Target, a CoA-binding domain-containing protein from Actinomycetota: MATTDEVVEQILNTYDTITVVGASANPSKAAHDVPAFMQERGWRIIPVNPHSDEIVGEKVHRTLADVPEQVGLVDVFRPSADTPEIARQAVAAGATALWLQLGIASDEARAIAEEAGLLYVEDRCLIIEQRRTGIVVTGR

Starting antibody Fv: VH: EVQLVQSGAEVKKPGSSVKVSCKASGYTFTDYNIHWVRQAPGQGLEWIGEIATYNDRTKYNQKFKDRATLTVDKSTSTAYMELSSLRSEDTAVYYCAREFWNDIGFGLDVWGQGTLVTVSS VL: DIQMTQSPSSVSASVGDRVTITCKASQSVLSYLAWYQQKPGKSPKLLIYKGNNLGSGVPSRFSDSGSGTDFTLTISSLQPEDFATYFCQQLFHAPWTFGGGTKVEIK

Structure prediction before any mutation:
Amino acid sequence: MATTDEVVEQILNTYDTITVVGASANPSKAAHDVPAFMQERGWRIIPVNPHSDEIVGEKVHRTLADVPEQVGLVDVFRPSADTPEIARQAVAAGATALWLQLGIASDEARAIAEEAGLLYVEDRCLIIEQRRTGIVVTGR
Amino acid sequence: EVQLVQSGAEVKKPGSSVKVSCKASGYTFTDYNIHWVRQAPGQGLEWIGEIATYNDRTKYNQKFKDRATLTVDKSTSTAYMELSSLRSEDTAVYYCAREFWNDIGFGLDVWGQGTLVTVSS
Amino acid sequence: DIQMTQSPSSVSASVGDRVTITCKASQSVLSYLAWYQQKPGKSPKLLIYKGNNLGSGVPSRFSDSGSGTDFTLTISSLQPEDFATYFCQQLFHAPWTFGGGTKVEIK
């Protein structure tokens, strides 16, 4: 069984695109700043949010199902109670990794994701892990 | 107590190389990145590069990319900066510094005492 | 590279004065900016990081305001130990460039 740090490194090395559920247009929120920080380091951002039209310069989709391309890594900025349903939606969209940001954790979401074969991380910040590992998008 | 202790001052001739050490103590070395920053006499701070102590990944200021090499020895909790093809303009105090992170942000929270490198003919 | 322009280059002030130092980035760094204090012959000391978060042991008379490209360090009531040189550093886009510094001198 891979350690959390090994799964973190695998996710950071595997994906060049992050689909962000609960992305925010508000620059004072982590749900804006984390995607912006990762975008600066070469990740493409696909924001998913029910309201905004544009976040970090990218078109916003209403739901995961609306994303018109293969979903790989799903990054979640929603309360822990919402995350089992988001995990089901990520599986249905064909995602291969699910990442719950710092302060967000759910045993049920983990069970859904891992039973479906997704790489799974919870309660970790993408920025902190990128800084610790130094991993960047290859081929850019 | 968290500390970074650097090697002593060096006097070098132009065209030679210098290797400065930075020994960490009081914390888990592989949990924090190490940065190198220099300061020429009477001048400001100039970032040289960083090394991720977890996996040895490096990032360099392009100005130094061809001459600077950052390494770590995890067994001794020591970071190294080597600068080659030295010129008189490289005369400066060289600092190592620890990058910390928390759930809010990051910065360089602990600095070594500095190593004066003097390049003279 | 993101250029950090710091002003003024020096300021003469008396104990008790309010001192402001500005730092301007050539492009947005969001809130990823740190401030350092350096006394003569000493290493820099972290004062403030990301927004207005004080470093360890830093007195509350130090504060930061701003985001994007324009940042201001304020010392609300200057103390004798605050005579030093101050640097900003952006931590958004490598190379992690510093401002040129502001020397705060006794009047």

The site included target helices bearing Asp33, Phe37, Glu40, Arg41 and Arg131, along with Thr133 and the loop after it. Antibody residues are marked HC (heavy chain) or LC (light chain) and numbered sequentially along each chain; unmarked residues are the target's. HC Glu50 and HC Glu99 formed salt bridges with Arg131, while the LC covered the region around Phe37. All structures and binding effects here are computed predictions and may be mistaken.

The first candidate changed HC Asn55 to Gln and LC His93 to Tyr. The original residues hydrogen-bonded to the Thr133 backbone and Glu40, respectively. The modelled interface deteriorated sharply. Both bonds disappeared, the glutamine bonded to Glu9 instead, and HC Tyr54 lost its packing on Arg132 and Thr133. The larger side chains probably fitted the original polar partners poorly.

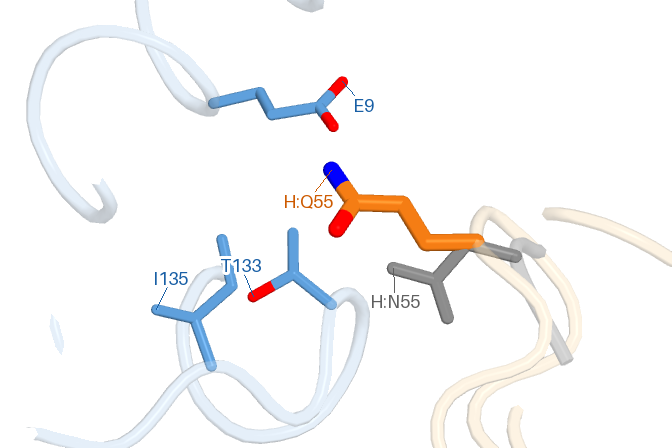
HC Asn55 (gray) to Gln (orange), with target Glu9, Thr133 and Ile135 in blue. In every panel, a dashed line is a polar contact in that particular model; a bond that most other predictions lack is treated as absent in the text.

Again from the start came HC Asn33 to Ser and LC Phe92 to Val. The asparagine bonded to the Arg131 backbone, and the phenylalanine lay against Phe37 and Glu40. The pair was predicted to be deleterious. Valine kept those neighbours but lost a backbone bond to Arg41, serine made no stable contact, and the HC Glu50 salt bridge vanished. A looser hold on either arginine could be responsible.

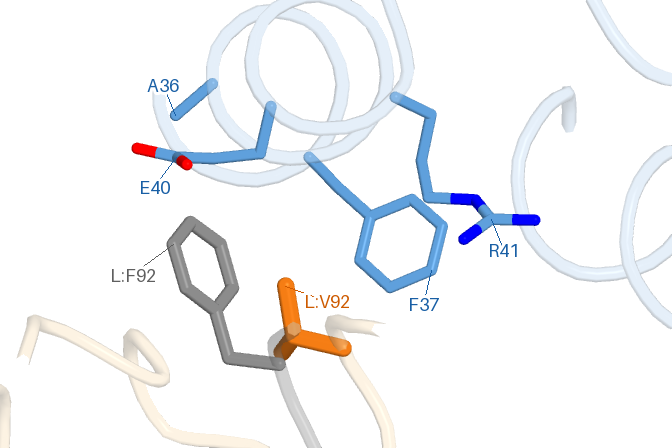
LC Phe92 to Val, beside target Phe37, Glu40 and Arg41.

HC Arg57 to Asn was paired with HC Ile104 to Tyr. The arginine rested on Gly134 and Ile135; the isoleucine had no lasting contact. The modelled interface improved, making this the running best. HC Asn57 hydrogen-bonded to the Thr133 backbone, as suits a short amide. The tyrosine had no stable partner in this model, though its contribution could not be excluded.

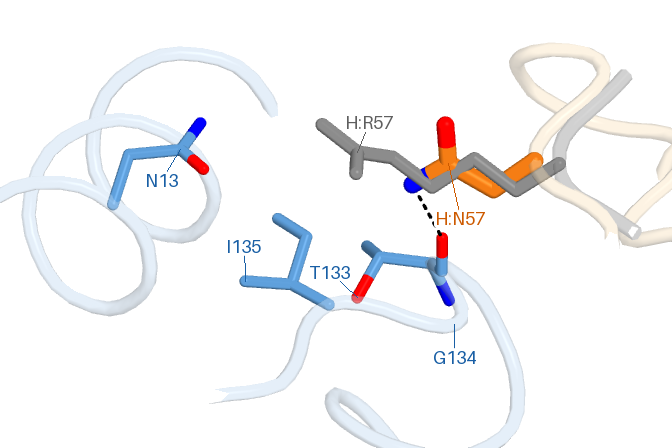
HC Arg57 to Asn, near target Thr133, Gly134 and Ile135.

The next candidate combined HC Asn102 to Asp, LC Leu30 to Ser, LC Phe92 to Tyr and LC Pro95 to Thr. Only the phenylalanine had substantial contacts, with Ala36, Phe37, Glu40 and Arg41. The set was predicted to be neutral and was not kept. Serine bonded to Asp33 and tyrosine to the Ala36 backbone, but lost Phe37 packing may have offset these gains.

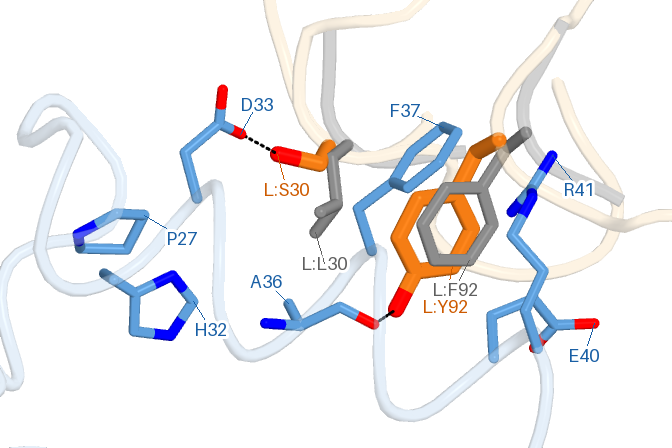
LC Phe92 to Tyr and LC Leu30 to Ser, with target Asp33, Ala36 and Phe37.

HC Asn57 to Arg, HC Trp101 to Tyr, HC Asp103 to Tyr and LC Phe92 to Leu followed. In order, the old residues touched Thr133 and Gly134; Ile128, Arg131 and Arg132; Leu102; and the Phe37 patch. The modelled interface deteriorated. HC Tyr101 kept the tryptophan's partners, but arginine lost the Thr133 bond, HC Tyr103 moved to Ala30, and leucine lost Ala36. Any of these shifts might have mattered.

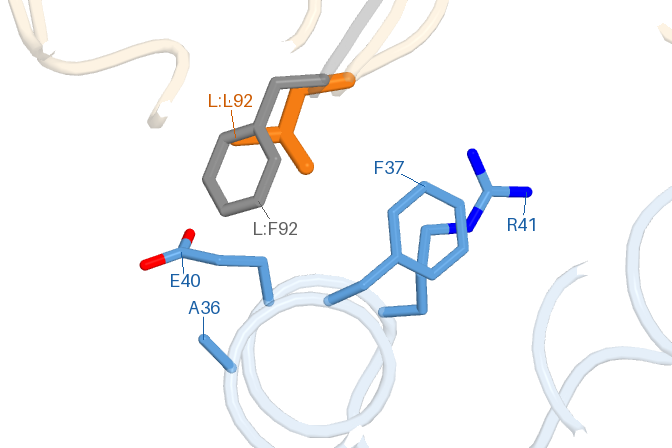
LC Phe92 to Leu, with target Ala36, Phe37 and Glu40.

Another candidate carried HC Glu50 to Gln, HC Glu99 to Asp, HC Asn102 to Met and HC Phe106 to Ile. Both glutamates paired with Arg131, the asparagine grazed Ile128, and the phenylalanine contacted Phe37 and Arg131. These mutations were predicted to be strongly deleterious, and the antibody could not be placed reliably. Neutralizing one acid, shortening the other and removing the ring plausibly dismantled the pocket for Arg131.

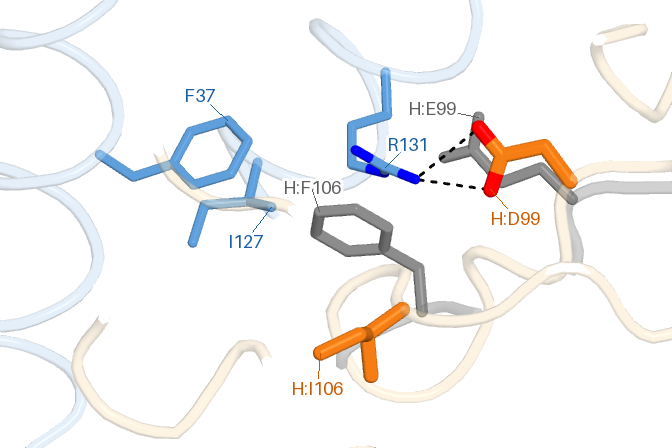
HC Phe106 to Ile and HC Glu99 to Asp, with target Phe37, Ile127 and Arg131.

HC His35 to Glu came with LC Tyr32 to Met, LC Lys50 to Tyr and LC Phe92 to Lys. The histidine brushed Arg131, both rings met Phe37, and LC Lys50 formed a salt bridge with Asp33. The modelled interface deteriorated greatly, leaving no trustworthy arrangement to inspect. Losing aromatic packing and a charge pair together was a likely cause.

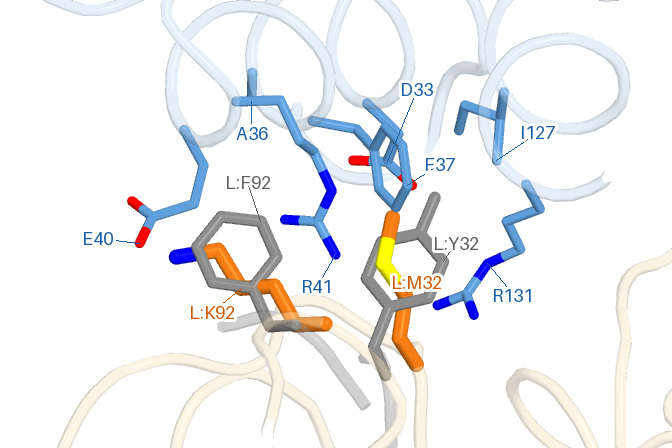
LC Phe92 to Lys and LC Tyr32 to Met, around target Asp33, Phe37 and Glu40.

Next were LC Tyr32 to Trp and LC Ala94 to Thr. The tyrosine leaned on Phe37, while the alanine had no regular partner. This pair was predicted to be beneficial and joined the running best. Tryptophan retained Phe37, reached Ile127 and hydrogen-bonded to Asp33; threonine only skimmed Glu40 and Arg41. The broader ring may have filled the site better, although neither mutation was tested alone.

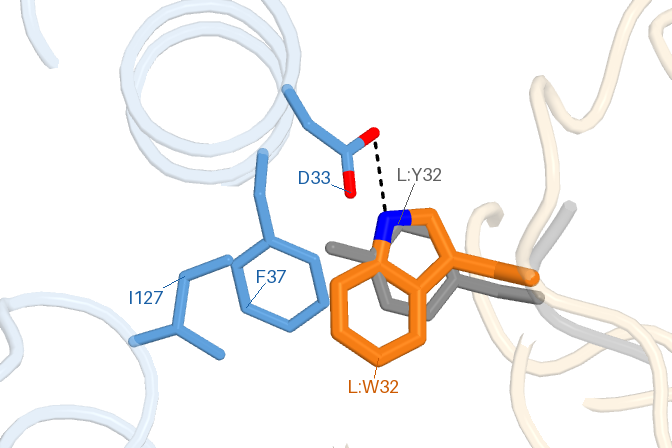
LC Tyr32 to Trp, with target Asp33, Phe37 and Ile127.

HC Asn57 to Arg was then combined with HC Asn102 to Asp, HC Asp103 to Tyr and LC Leu30 to Tyr. HC Asn57 bonded to Thr133, HC Asp103 touched Leu102, and the others made glancing contacts. The predicted effect was strongly deleterious. HC Tyr103 kept Leu102 and LC Tyr30 met His32 and Ala36, but the Thr133 bond went and LC Trp32 let go of Asp33. Added packing apparently could not compensate.

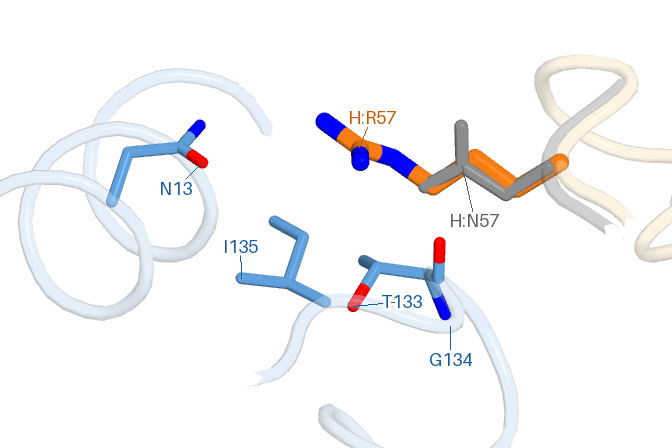
HC Asn57 to Arg, beside target Thr133, Gly134 and Ile135.

HC Asn57 to Phe and HC Glu99 to Tyr replaced partners of the Thr133 backbone and the Arg131 side chain, respectively. The modelled interface deteriorated severely, and no dependable binding orientation emerged. Bulky, uncharged rings were presumably poor substitutes for a compact amide and an acid.

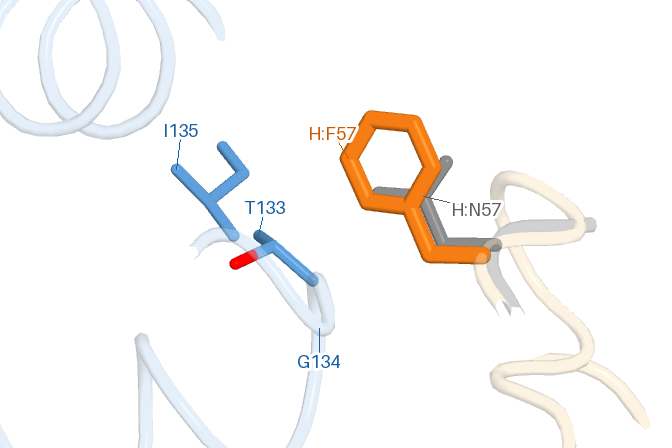
HC Asn57 to Phe, overlaid on the earlier design's pose near target Thr133, Gly134 and Ile135.

A further candidate introduced HC Trp101 to Tyr, HC Gly105 to Thr, HC Gly107 to Ala and LC Trp96 to Ile. Both tryptophans touched Arg131, the HC one also Ile128 and Arg132, while the glycines had no stable contacts. The modelled interface improved, and all four were carried forward. Tyrosine preserved its predecessor's contacts, threonine grazed Ile128, and the alanine and isoleucine had no steady partners. HC Ala52, HC Tyr54 and HC Asn57 gained packing, although HC Asp103 lost Leu102 and LC Trp32 lost Asp33. Replacing glycines may have stiffened the loop, but the contacts alone did not explain the gain.

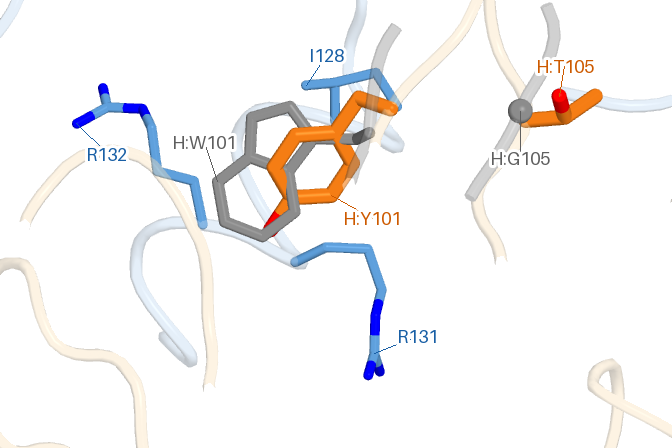
HC Trp101 to Tyr and HC Gly105 to Thr, with target Ile128, Arg131 and Arg132.

HC Phe106 to Leu accompanied LC His93 to Tyr. The phenylalanine spanned Phe37, Ile127 and Arg131, and the histidine bonded to Glu40. Together they were predicted to be highly deleterious. Leucine reached only Arg131, and tyrosine again touched Glu40 without a hydrogen bond. This suggested a need for the ring's reach, histidine's bonding geometry, or both.

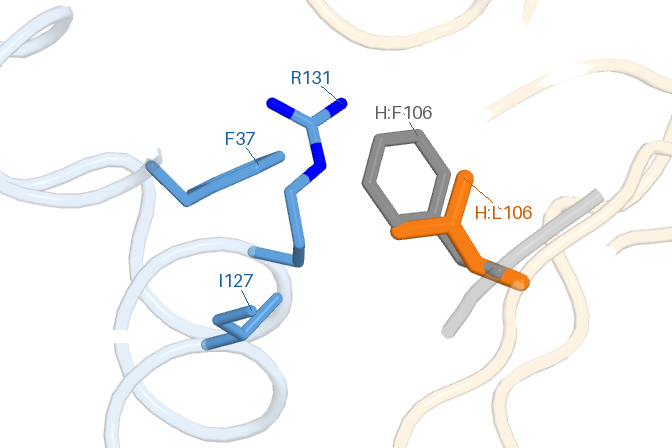
HC Phe106 to Leu, among target Phe37, Ile127 and Arg131.

Then came HC Glu99 to Tyr, HC Tyr104 to Leu, HC Thr105 to Leu and LC Trp32 to Pro. By now HC Tyr104 lay against Ala30 and Val34 and bonded to Asp33. The glutamate held Arg131, the threonine brushed Ile128, and the tryptophan covered Phe37 and Ile127. The modelled interface deteriorated sharply, with no reliable placement. Removing the salt bridge and the existing rings probably undermined both sides of the site.

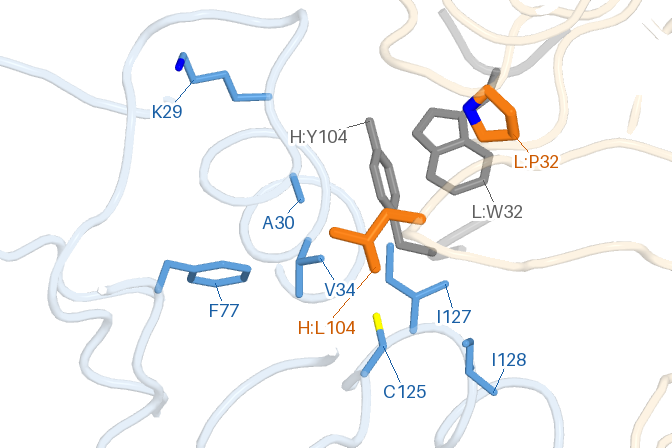
HC Tyr104 to Leu and LC Trp32 to Pro, near target Ala30, Val34 and Ile127.

HC Asn57 to Arg and HC Thr105 to Gly restored starting residues at positions that bonded to Thr133 and grazed Ile128. The reversions were predicted to be deleterious. Arginine exchanged the Thr133 bond for one to Asn13, glycine made no lasting contact, and HC Tyr101 lost Arg131, although LC Trp32 regained Asp33. The missing backbone bond or a more flexible loop could account for this.

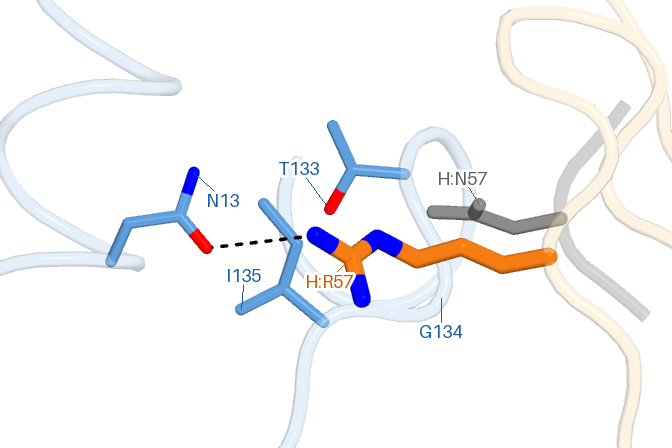
HC Asn57 to Arg, with target Asn13, Thr133 and Gly134.

HC Asn57 to Arg was also paired with HC Tyr104 to Lys, replacing the Thr133 partner and the ring against Ala30, Asp33 and Val34. The modelled interface deteriorated. Arginine again bonded to Asn13, while lysine found no stable partner despite the acidic Asp33. That patch seemed to suit a ring with a polar tip better than a flexible positive charge.

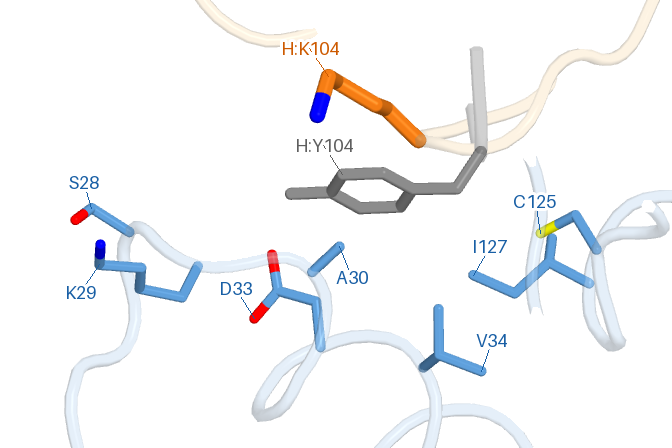
HC Tyr104 to Lys, near target Ala30, Asp33 and Val34.

HC Asp31 to Gly, HC Asn57 to Val, HC Tyr101 to Lys and HC Phe106 to Ile were tried together. The aspartate skimmed Arg132, the asparagine bonded to Thr133, and both rings pressed against Arg131. The combination was predicted to be strongly deleterious. Glycine and lysine made no steady contacts, valine kept only Gly134, and isoleucine lost Ile127. Lysine may also have been repelled by Arg131 and Arg132.

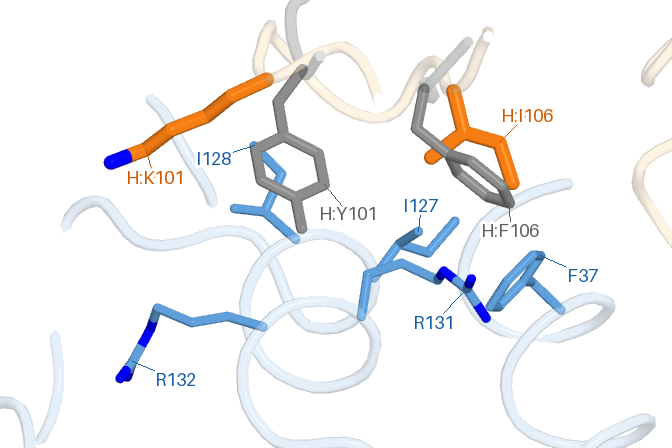
HC Phe106 to Ile and HC Tyr101 to Lys, with target Ile127, Arg131 and Arg132.

The best design overall carried HC Arg57 to Asn, HC Trp101 to Tyr, HC Ile104 to Tyr, HC Gly105 to Thr, HC Gly107 to Ala, LC Tyr32 to Trp, LC Ala94 to Thr and LC Trp96 to Ile. Its interface was confidently modelled and predicted to be far better than the starting one.

Its sequence: VH: EVQLVQSGAEVKKPGSSVKVSCKASGYTFTDYNIHWVRQAPGQGLEWIGEIATYNDNTKYNQKFKDRATLTVDKSTSTAYMELSSLRSEDTAVYYCAREFYNDYTFALDVWGQGTLVTVSS VL: DIQMTQSPSSVSASVGDRVTITCKASQSVLSWLAWYQQKPGKSPKLLIYKGNNLGSGVPSRFSDSGSGTDFTLTISSLQPEDFATYFCQQLFHTPITFGGGTKVEIK

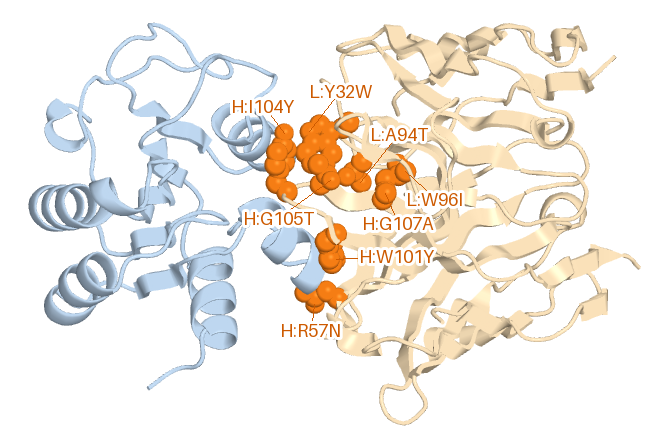
The final complex, with the target pale blue, the antibody pale orange and mutated side chains as orange spheres.

The predictions favored surrounding Arg131 with acids at HC 50 and HC 99 and aromatic rings at HC 101 and HC 106. They favored short amides for the target's backbone: HC Asn33 at Arg131, and HC Asn55 and HC Asn57 at Thr133, with HC Tyr54 bonding to Glu9 nearby. Around Asp33 and Phe37, they preferred the rings of HC Tyr104, LC Trp32 and LC Phe92, supported by LC Lys50 at Asp33 and LC His93 at Glu40. Because mutations came in groups, individual preferences remained inferences. With that caution, the models argued against replacing the glutamates, exchanging interface rings for aliphatic or charged side chains, enlarging the asparagines at Thr133, or putting tyrosine at LC 93.